An arginine, the second of an adjacent pair on one helix, stands out in this site on the biofilm growth-associated repressor from Pseudomonadota: both chains of the starting antibody Fv reach it. All structures and binding outcomes described here are computed predictions, and none comes from an assay.

Target: MTVRVDTDIQDAMKQAALGASEILRGLSNADRLLLMCQLSQGEANVAQLEAAVGIHQPTLSQQLGVLRRLKLVETRRTGKTDFLSH

Starting design: VH: QVQLVQSGAEVKKPGSSVKVSCKASGGDFKYFDYSWVRQAPGQGLEWMGGIILVDDYANYAQKFQGRVTITADESTSTAYMELSSLRSEDTAVYYCARDYLEKEGDYFTYGDAFGIWGQGTTVTVSS VL: QSALTQPASVSASPGQSITISCTGTSSDIGRYNDVSWYQQHPGKAPKLLIFDVSRRPSGVSHRFSGSKSGNTASLTISGLQAEDEADYYCSSYPRINTDVFGTGTKVTVL

In silico complex, binder last:
């Protein structure tokens, strides 16, 4: 018995695979893995992240930007400071 | 001050290609992402694609997949967008844009927005 | 992916307040706080007014404010001035590495 995947299901699976591929690409970077590892331990601001992982500006902001666009990191503002969490 | 300066207007025939340049001034080119957004006459803004320079990785809106190529040359601080197989409905103003970077004291954070825009490049496709 | 829905036009007199809506779905507006707003005068490039739903970049007037509720984001312009006459676009990141713009709203100052 052959299982058929109709066109709508194939399109949905293709879009899911493209999305997963983008996430895996975003995580295939050592700096971004370190940031995710650090953020898994709790919320942090940019200065705390820089101190913890040793990634300096402007590279740090760019790496966080990639993670934000992948929806792996969110930001929350407290006073004048942005806090990041995963 | 960062500025994005785009190449001049182009008049093209259907079936041809166009390559628009976007030169960034002000340093740190490779640490930012650049997008291309177009606007047909009397129409709204339409995202075409972008390039993540830290990864040397470009992605494209599905509508343009296969016709658009976005590249960058770090040595000249210039991003490029090439659109092939032009048709009359590709007549538009093409903008490059850089991601917004909010300054917090001595640190920068991303704002998930297009903070700096080029002046636009008019591309007219006619026979 | 469909464009975010905005009213085609909004008008008011100087000094009044207006609100421009930007309606999408839970996947583009409702779930994430990646909404931005742009002002575009005729013949000019867009200018960023609001990012992250409600934050103003440096140099943008406090007359501009943003908010969202459910699947609708809103831009409010208080104390309307003649120079506010322009087109306004919202934007969001509804999918990974994919931007979507709203349909645009023409603001007319009477």
């Amino acid at each position: 018995m052959t299982v058929r995947v109709d066109t709508d299901i194939q399109d949905a699976m293709k879009q899911a695979a493209l999305g997963a591929s983008e996430i895996l690409r975003g995580l295939s970077n050592a700096d971004r893995l370190l940031l995710m590892c650090q953020l898994s331990q709790g919320e942090a601001n940019v200065a705390q992240l820089e101190a913890a992982v040793g990634i300096h500006q402007p590279t740090l902001s760019q790496q966080l930007g990639v993670l934000r666009r992948l929806k792996l990191v969110e930001t929350r503002r407290t006073g004048k400071t942005d806090f990041l969490s995963h | 001050q960062v500025q994005l300066v785009q190449s001049g207007a182009e008049v093209k025939k259907p079936g041809s290609s166009v390559k628009v340049s976007c030169k960034a001034s002000g340093g740190d080119f490779k640490y930012f992402d650049y997008s291309w957004v177009r606007q047909a006459p009397g129409q709204g803004l339409e995202w075409m694609g972008g390039i993540i320079l830290v990864d040397d990785y470009a992605n494209y809106a599905q509508k343009f997949q296969g016709r658009v190529t976005i590249t960058a040359d770090e040595s000249t601080s210039t991003a490029y967008m090439e659109l092939s197989s032009l048709r009359s409905e590709d007549t538009a103003v093409y903008y490059c844009a850089r991601d917004y970077l909010e300054k917090e004291g001595d640190y920068f954070t991303y704002g998930d927005a297009f903070g700096i825009w080029g002046q636009g490049t008019t591309v007219t496709v006619s026979s | 992916q469909s464009a975010l829905t905005q009213p085609a036009s909004v008008s008011a007199s100087p000094g009044q307040s207006i609100t421009i809506s930007c309606t999408g779905t839970s996947s583009d507006i409702g779930r994430y706080n990646d909404v931005s707003w742009y002002q575009q005068h005729p013949g000019k490039a867009p200018k960023l007014l609001i990012f992250d739903v409600s934050r103003r970049p440096s140099g943008v007037s406090h007359r501009f404010s943003g908010s969202k509720s459910g699947n609708t984001a809103s831009l409010t312009i208080s104390g309307l001035q003649a120079e506010d006459e322009a087109d306004y676009y919202c934007s969001s990141y509804p999918r990974i590495n994919t931007d979507v713009f709203g349909t645009g709203t023409k603001v007319t100052v009477l």

Numbering is sequential along each chain and follows no antibody scheme. Binder residues are marked VH or VL, and unmarked residues belong to the target.

That arginine, Arg69, forms salt bridges with VH Asp33 and VH Asp99, while VH Tyr110 and VL Tyr93 lie against it. Nearby, Arg68 pairs with VH Asp112 and VL Asp52, Lys71 with VL Asp34, and Arg77 with VH Glu104. Elsewhere on this largely basic surface, VH Asp55 pairs with Arg25 and Arg32, and VH Tyr57 and VL Ile96 meet Glu22.

## Trial 1: VH 31 and 112, VL 96

Combining VH Y31T/D112Y with VL I96L makes predicted binding weaker. Originally, VH Tyr31 rests against Pro58, Thr59 and Gln62, VH Asp112 pairs with Arg68, and VL Ile96 contacts Glu22, Ile23 and Leu70. The variant cannot be placed reliably on the target. Losing an aromatic ring or a complementary charge could explain this, but the mutations cannot be judged separately.

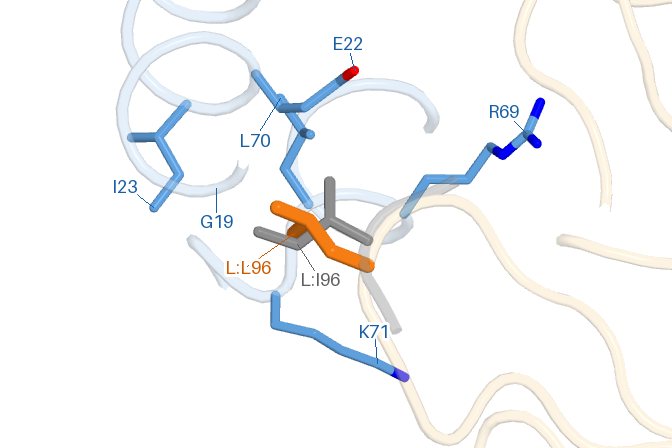
VL I96L near target Glu22, Ile23 and Leu70, with the old side chain gray, the new one orange and target residues blue. These views use one predicted model apiece and draw its polar contacts as dashes; the discussion ignores those that don't recur across predictions.

## Trial 2: VH 56

With VH D56N, the design is predicted to bind more tightly. Neither side chain keeps a consistent contact with the target, so local contacts do not explain the gain. The effect may be indirect, since VL Tyr93 gains a hydrogen bond to the Arg69 backbone and packing against Lys71. The mutation is carried forward.

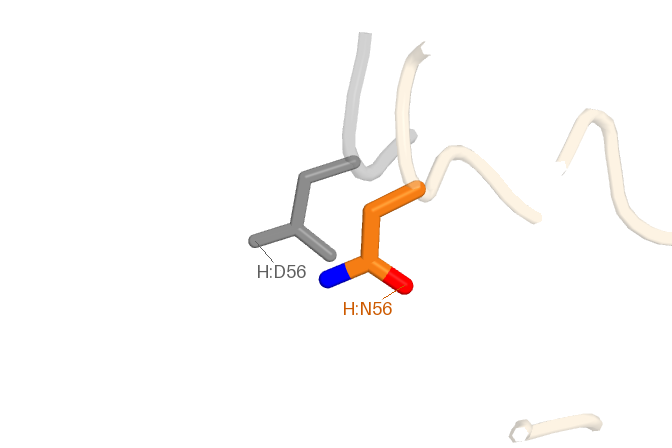
VH D56N, with no target residue near enough to be drawn.

## Trial 3: VL 34 and 99

VL D34N/D99T is predicted to bind far more weakly than the best design so far. VL Asp34 pairs with Lys71, and in the current model VL Asp99 pairs with Arg69. Both replacements are neutral, and no dependable complex emerges. Reduced attraction to the basic patch is a plausible cause, though each mutation's share is unknown.

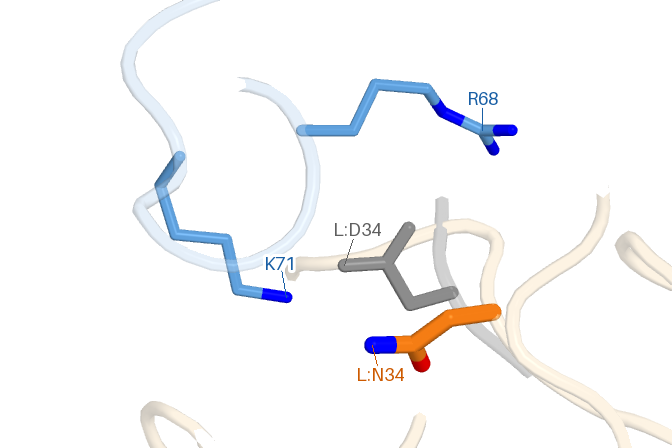
VL D34N beside target Arg68 and Lys71.

## Trial 4: VL 34

Predicted binding is weaker with VL D34S. Serine still reaches Lys71, but through a hydrogen bond in place of the salt bridge, and VH Asp112 loses its pairing with Arg68. A neutral hydroxyl appears to be an incomplete substitute for a carboxylate opposite this lysine.

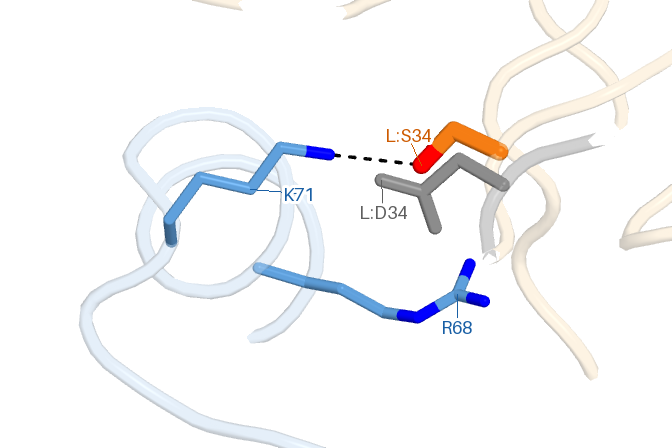
VL D34S beside target Arg68 and Lys71.

## Trial 5: VH 110, VL 96

Together, VH Y110D and VL I96Y weaken predicted binding. VH Tyr110 lies against Gly65 and Arg68 and makes a backbone hydrogen bond to the latter. Aspartate trades these contacts for a salt bridge to Arg68. Tyrosine at VL 96 contacts Gly19 instead of Glu22, Ile23 and Leu70, and VL Tyr93 loses its gains from trial 2. The new charge pair apparently cannot repay the combined losses.

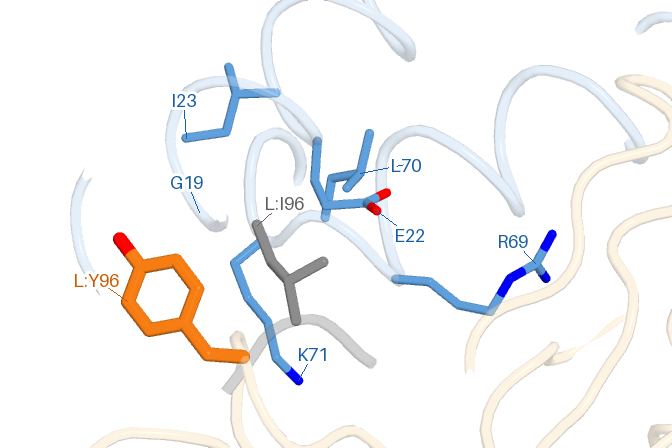
VL I96Y with target Gly19, Glu22, Ile23 and Leu70.

## Trial 6: VH 57

VH Y57F makes predicted binding much weaker. The tyrosine lays its ring against Glu22 and Arg25 and hydrogen-bonds to Glu22. Phenylalanine lacks only the hydroxyl, yet the binder's position becomes uncertain. This suggests that the hydrogen bond is an important anchor, which the ring alone cannot replace.

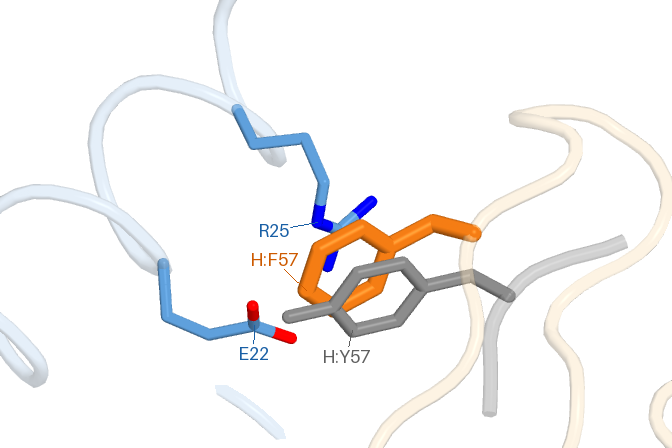
VH Y57F next to target Glu22 and Arg25.

## Trial 7: VH 108

The VH F108V variant is predicted to bind more weakly. Phenylalanine sits against Gln57 and Ser61, which the shorter valine only grazes. VH Glu104 also loses its salt bridge to Arg77, and VL Tyr93 loses its Arg69 hydrogen bond and Lys71 packing. A large ring here may help position CDR-H3 and the surrounding interface.

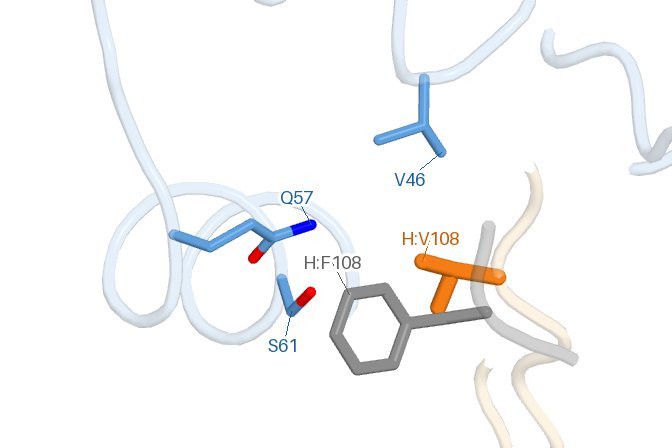
VH F108V with target Val46, Gln57 and Ser61.

## Trial 8: Histidine at VL 93

VL Y93H weakens predicted binding. Tyrosine packs against Arg69 and Lys71, hydrogen-bonds to the Arg69 backbone and uses its own backbone to bond to Lys71. Histidine retains only the Arg69 packing, and the salt bridge from VH Asp112 to Arg68 disappears. The smaller ring probably lacks the reach to span this patch.

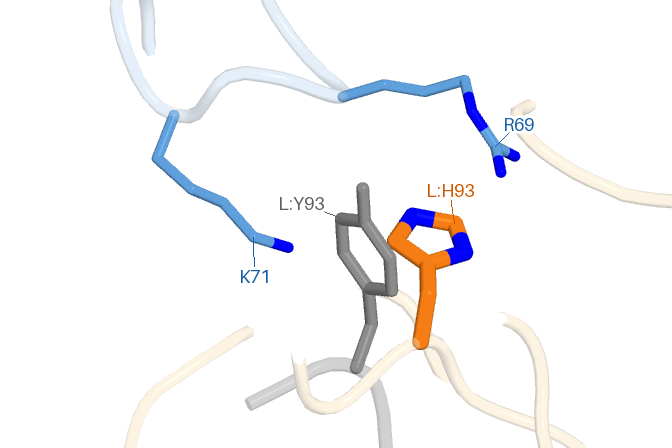
VL Y93H beside target Arg69 and Lys71.

## Trial 9: VH 107, VL 32

With VH Y107E and VL Y32K, predicted binding is far weaker. VH Tyr107 only brushes Ala47 and Thr81, whereas VL Tyr32 rests against Lys71. The variant has no trustworthy bound model. Replacing a ring with a positive charge beside Lys71 could be repulsive, but the glutamate may also contribute.

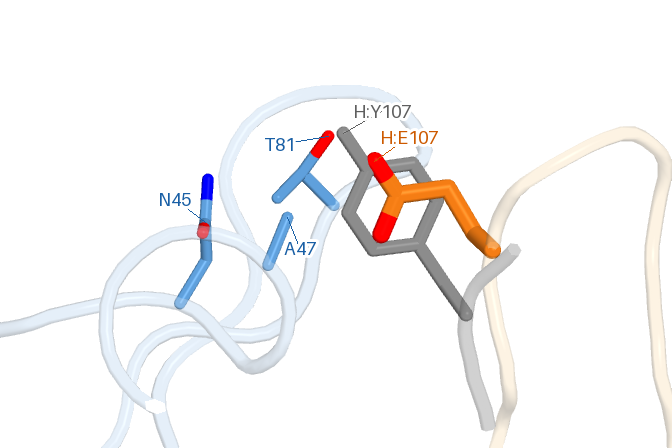
VH Y107E near target Asn45, Ala47 and Thr81.

## Trial 10: Aspartate at VL 93

VL Y93D is predicted to bind much more weakly. It removes the ring that lies against Arg69 and Lys71, and the complex can no longer be modelled with confidence. Although an acid might seem suited to these basic neighbors, both this result and the histidine one suggest that tyrosine's shape and hydrogen bonding matter more.

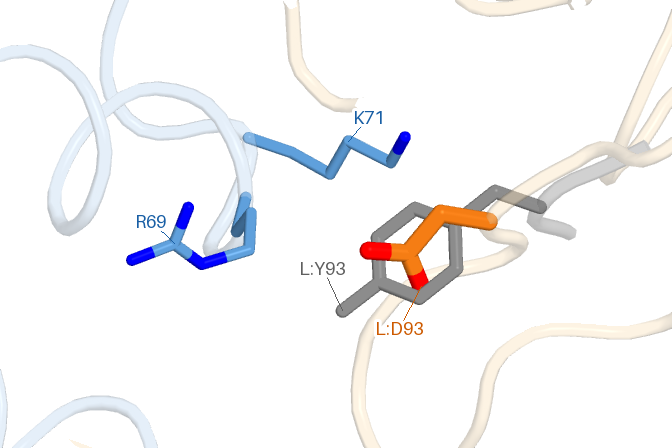
VL Y93D beside target Arg69 and Lys71.

## Trial 11: VL 93, 96 and 97

Predicted binding is far weaker for VL Y93D/I96F/N97R. These mutations replace the tyrosine at Arg69 and Lys71, the isoleucine at Glu22, Ile23 and Leu70, and an asparagine that hydrogen-bonds to Glu22. No reliable arrangement results. Since VL Y93D is very damaging alone, the trial says little about the other mutations.

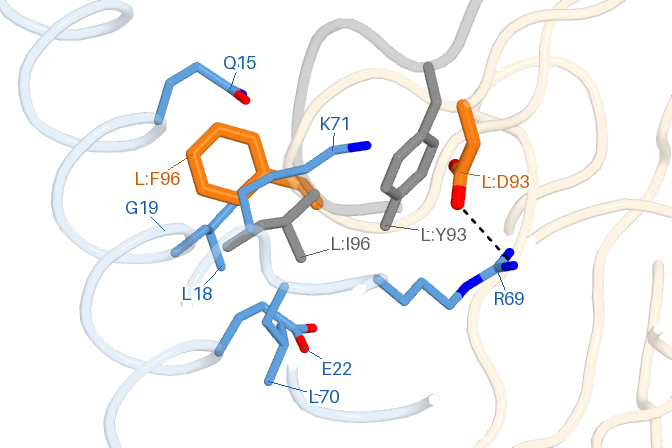
VL Y93D/I96F with target residues including Gly19, Glu22, Arg69, Leu70 and Lys71.

## Trial 12: VH 109 and 111

VH T109F/G111E leaves predicted binding about the same. Phenylalanine exchanges threonine's hydrogen bond to Arg77 for packing against Val46, Thr81 and Phe83. Glutamate forms salt bridges with Arg68 and Arg77, where glycine scarcely reaches Arg68.

Meanwhile, VH Glu104 shifts from Arg77 to Thr81, VH Tyr110 leaves Gly65, and VL Arg55 loses its salt bridge to Asp82. Gains and losses seem to cancel, and the mutations are not kept.

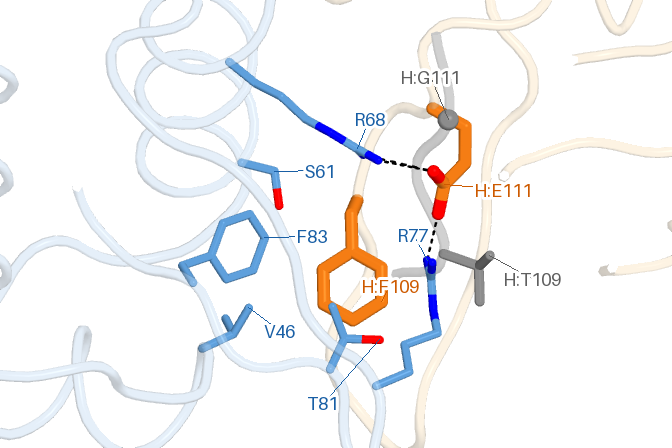
VH T109F/G111E, with the old binder laid onto the new pose, near target Val46, Arg68, Arg77, Thr81 and Phe83.

## Trial 13: VH 57, VL 96

Pairing VH Y57F with VL I96G gives much weaker predicted binding. The hydroxyl that bonds to Glu22 is gone, as is the side chain that contacts Glu22, Ile23 and Leu70, and the binder's placement is unresolved. VH Y57F alone causes a large drop, so the cost of glycine remains unknown.

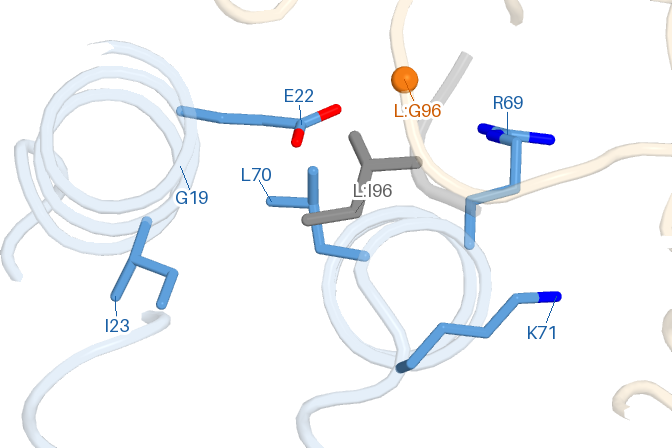
VL I96G near target Glu22, Ile23 and Leu70.

## Trial 14: VH 109 and 111 revisited

VH T109Y/G111S is predicted to bind more tightly. Tyrosine gives up threonine's hydrogen bond to Arg77, bonds to Arg68 instead and packs against Arg68 and Thr75. Serine, like glycine, makes only glancing contact with Arg68. VH Glu104 gains a hydrogen bond to Thr81, and VH Asp106 settles against Gln57, though close to the like charge of Glu50. VL Arg55 loses its pairing with Asp82.

Tyrosine offers arginine both a flat surface and a polar partner, which may explain the gain, but neither mutation is tested alone. Both join VH D56N in the best design so far.

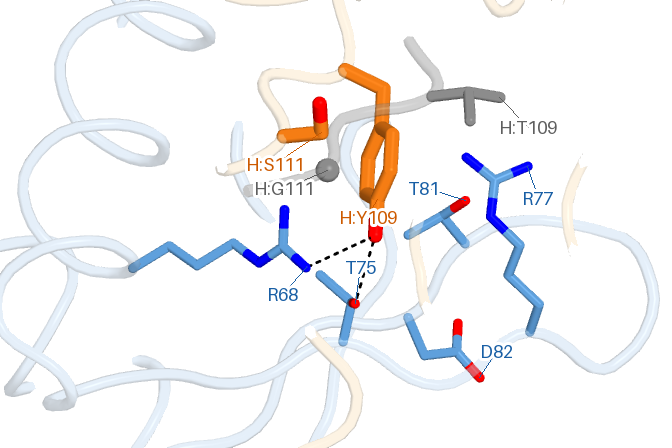
VH T109Y/G111S with target Arg68, Thr75, Arg77, Thr81 and Asp82.

## Trial 15: VH 52 and 108, VL 99

Predicted binding is stronger with VH I52L/F108Y and VL D99W. Leucine packs against Val66, which isoleucine only skims. Tyrosine at VH 108 keeps the backbone hydrogen bond to Ser61 but loses the packing there.

Tryptophan lies against Arg69 in place of the VL Asp99 salt bridge, while VH Asp99 takes up a salt bridge to that arginine. VH Ser111 adds a backbone hydrogen bond to Arg69, and VH Glu104 contacts Lys80. Arg69 thus gains aromatic cover while still having an acidic partner. That may help, although no mutation is isolated. All three are kept.

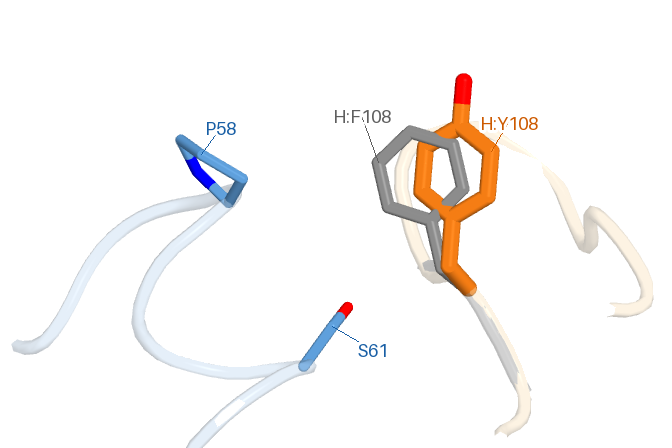
VH F108Y beside target Pro58 and Ser61.

## The resulting design

The best design overall carries VH I52L/D56N/F108Y/T109Y/G111S and VL D99W. It is predicted to bind far more tightly than the starting design, and its interface is modelled with moderate confidence.

Final design: VH: QVQLVQSGAEVKKPGSSVKVSCKASGGDFKYFDYSWVRQAPGQGLEWMGGILLVDNYANYAQKFQGRVTITADESTSTAYMELSSLRSEDTAVYYCARDYLEKEGDYYYYSDAFGIWGQGTTVTVSS VL: QSALTQPASVSASPGQSITISCTGTSSDIGRYNDVSWYQQHPGKAPKLLIFDVSRRPSGVSHRFSGSKSGNTASLTISGLQAEDEADYYCSSYPRINTWVFGTGTKVTVL

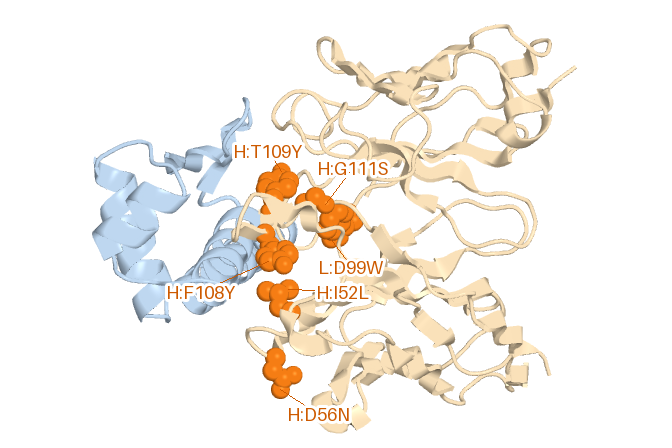
The whole final complex, with the target pale blue, the binder pale orange and side chains that differ from the start as orange spheres.

## What this target wants

The predictions favor a mixture of aromatic rings and acids around Arg68, Arg69 and Lys71. VH Tyr109, VL Tyr32, VL Tyr93 and VL Trp99 supply packing, while VH Asp99, VH Asp112 and VL Asp34 supply complementary charge.

Single mutations give the clearest preferences: tyrosine at VH 57 for Glu22, tyrosine at VL 93, aspartate at VL 34, a large ring over valine at VH 108, and asparagine over aspartate at VH 56. Combined mutations more tentatively favor aliphatic side chains at VH 52 and VL 96, and tyrosines at VH 109 and VH 110.

The models argue against removing the hydroxyl of VH Tyr57, neutralizing VL Asp34 or swapping well-packed rings for charged side chains. Even on this basic surface, a new salt bridge need not strengthen predicted binding when other contacts are lost along the way.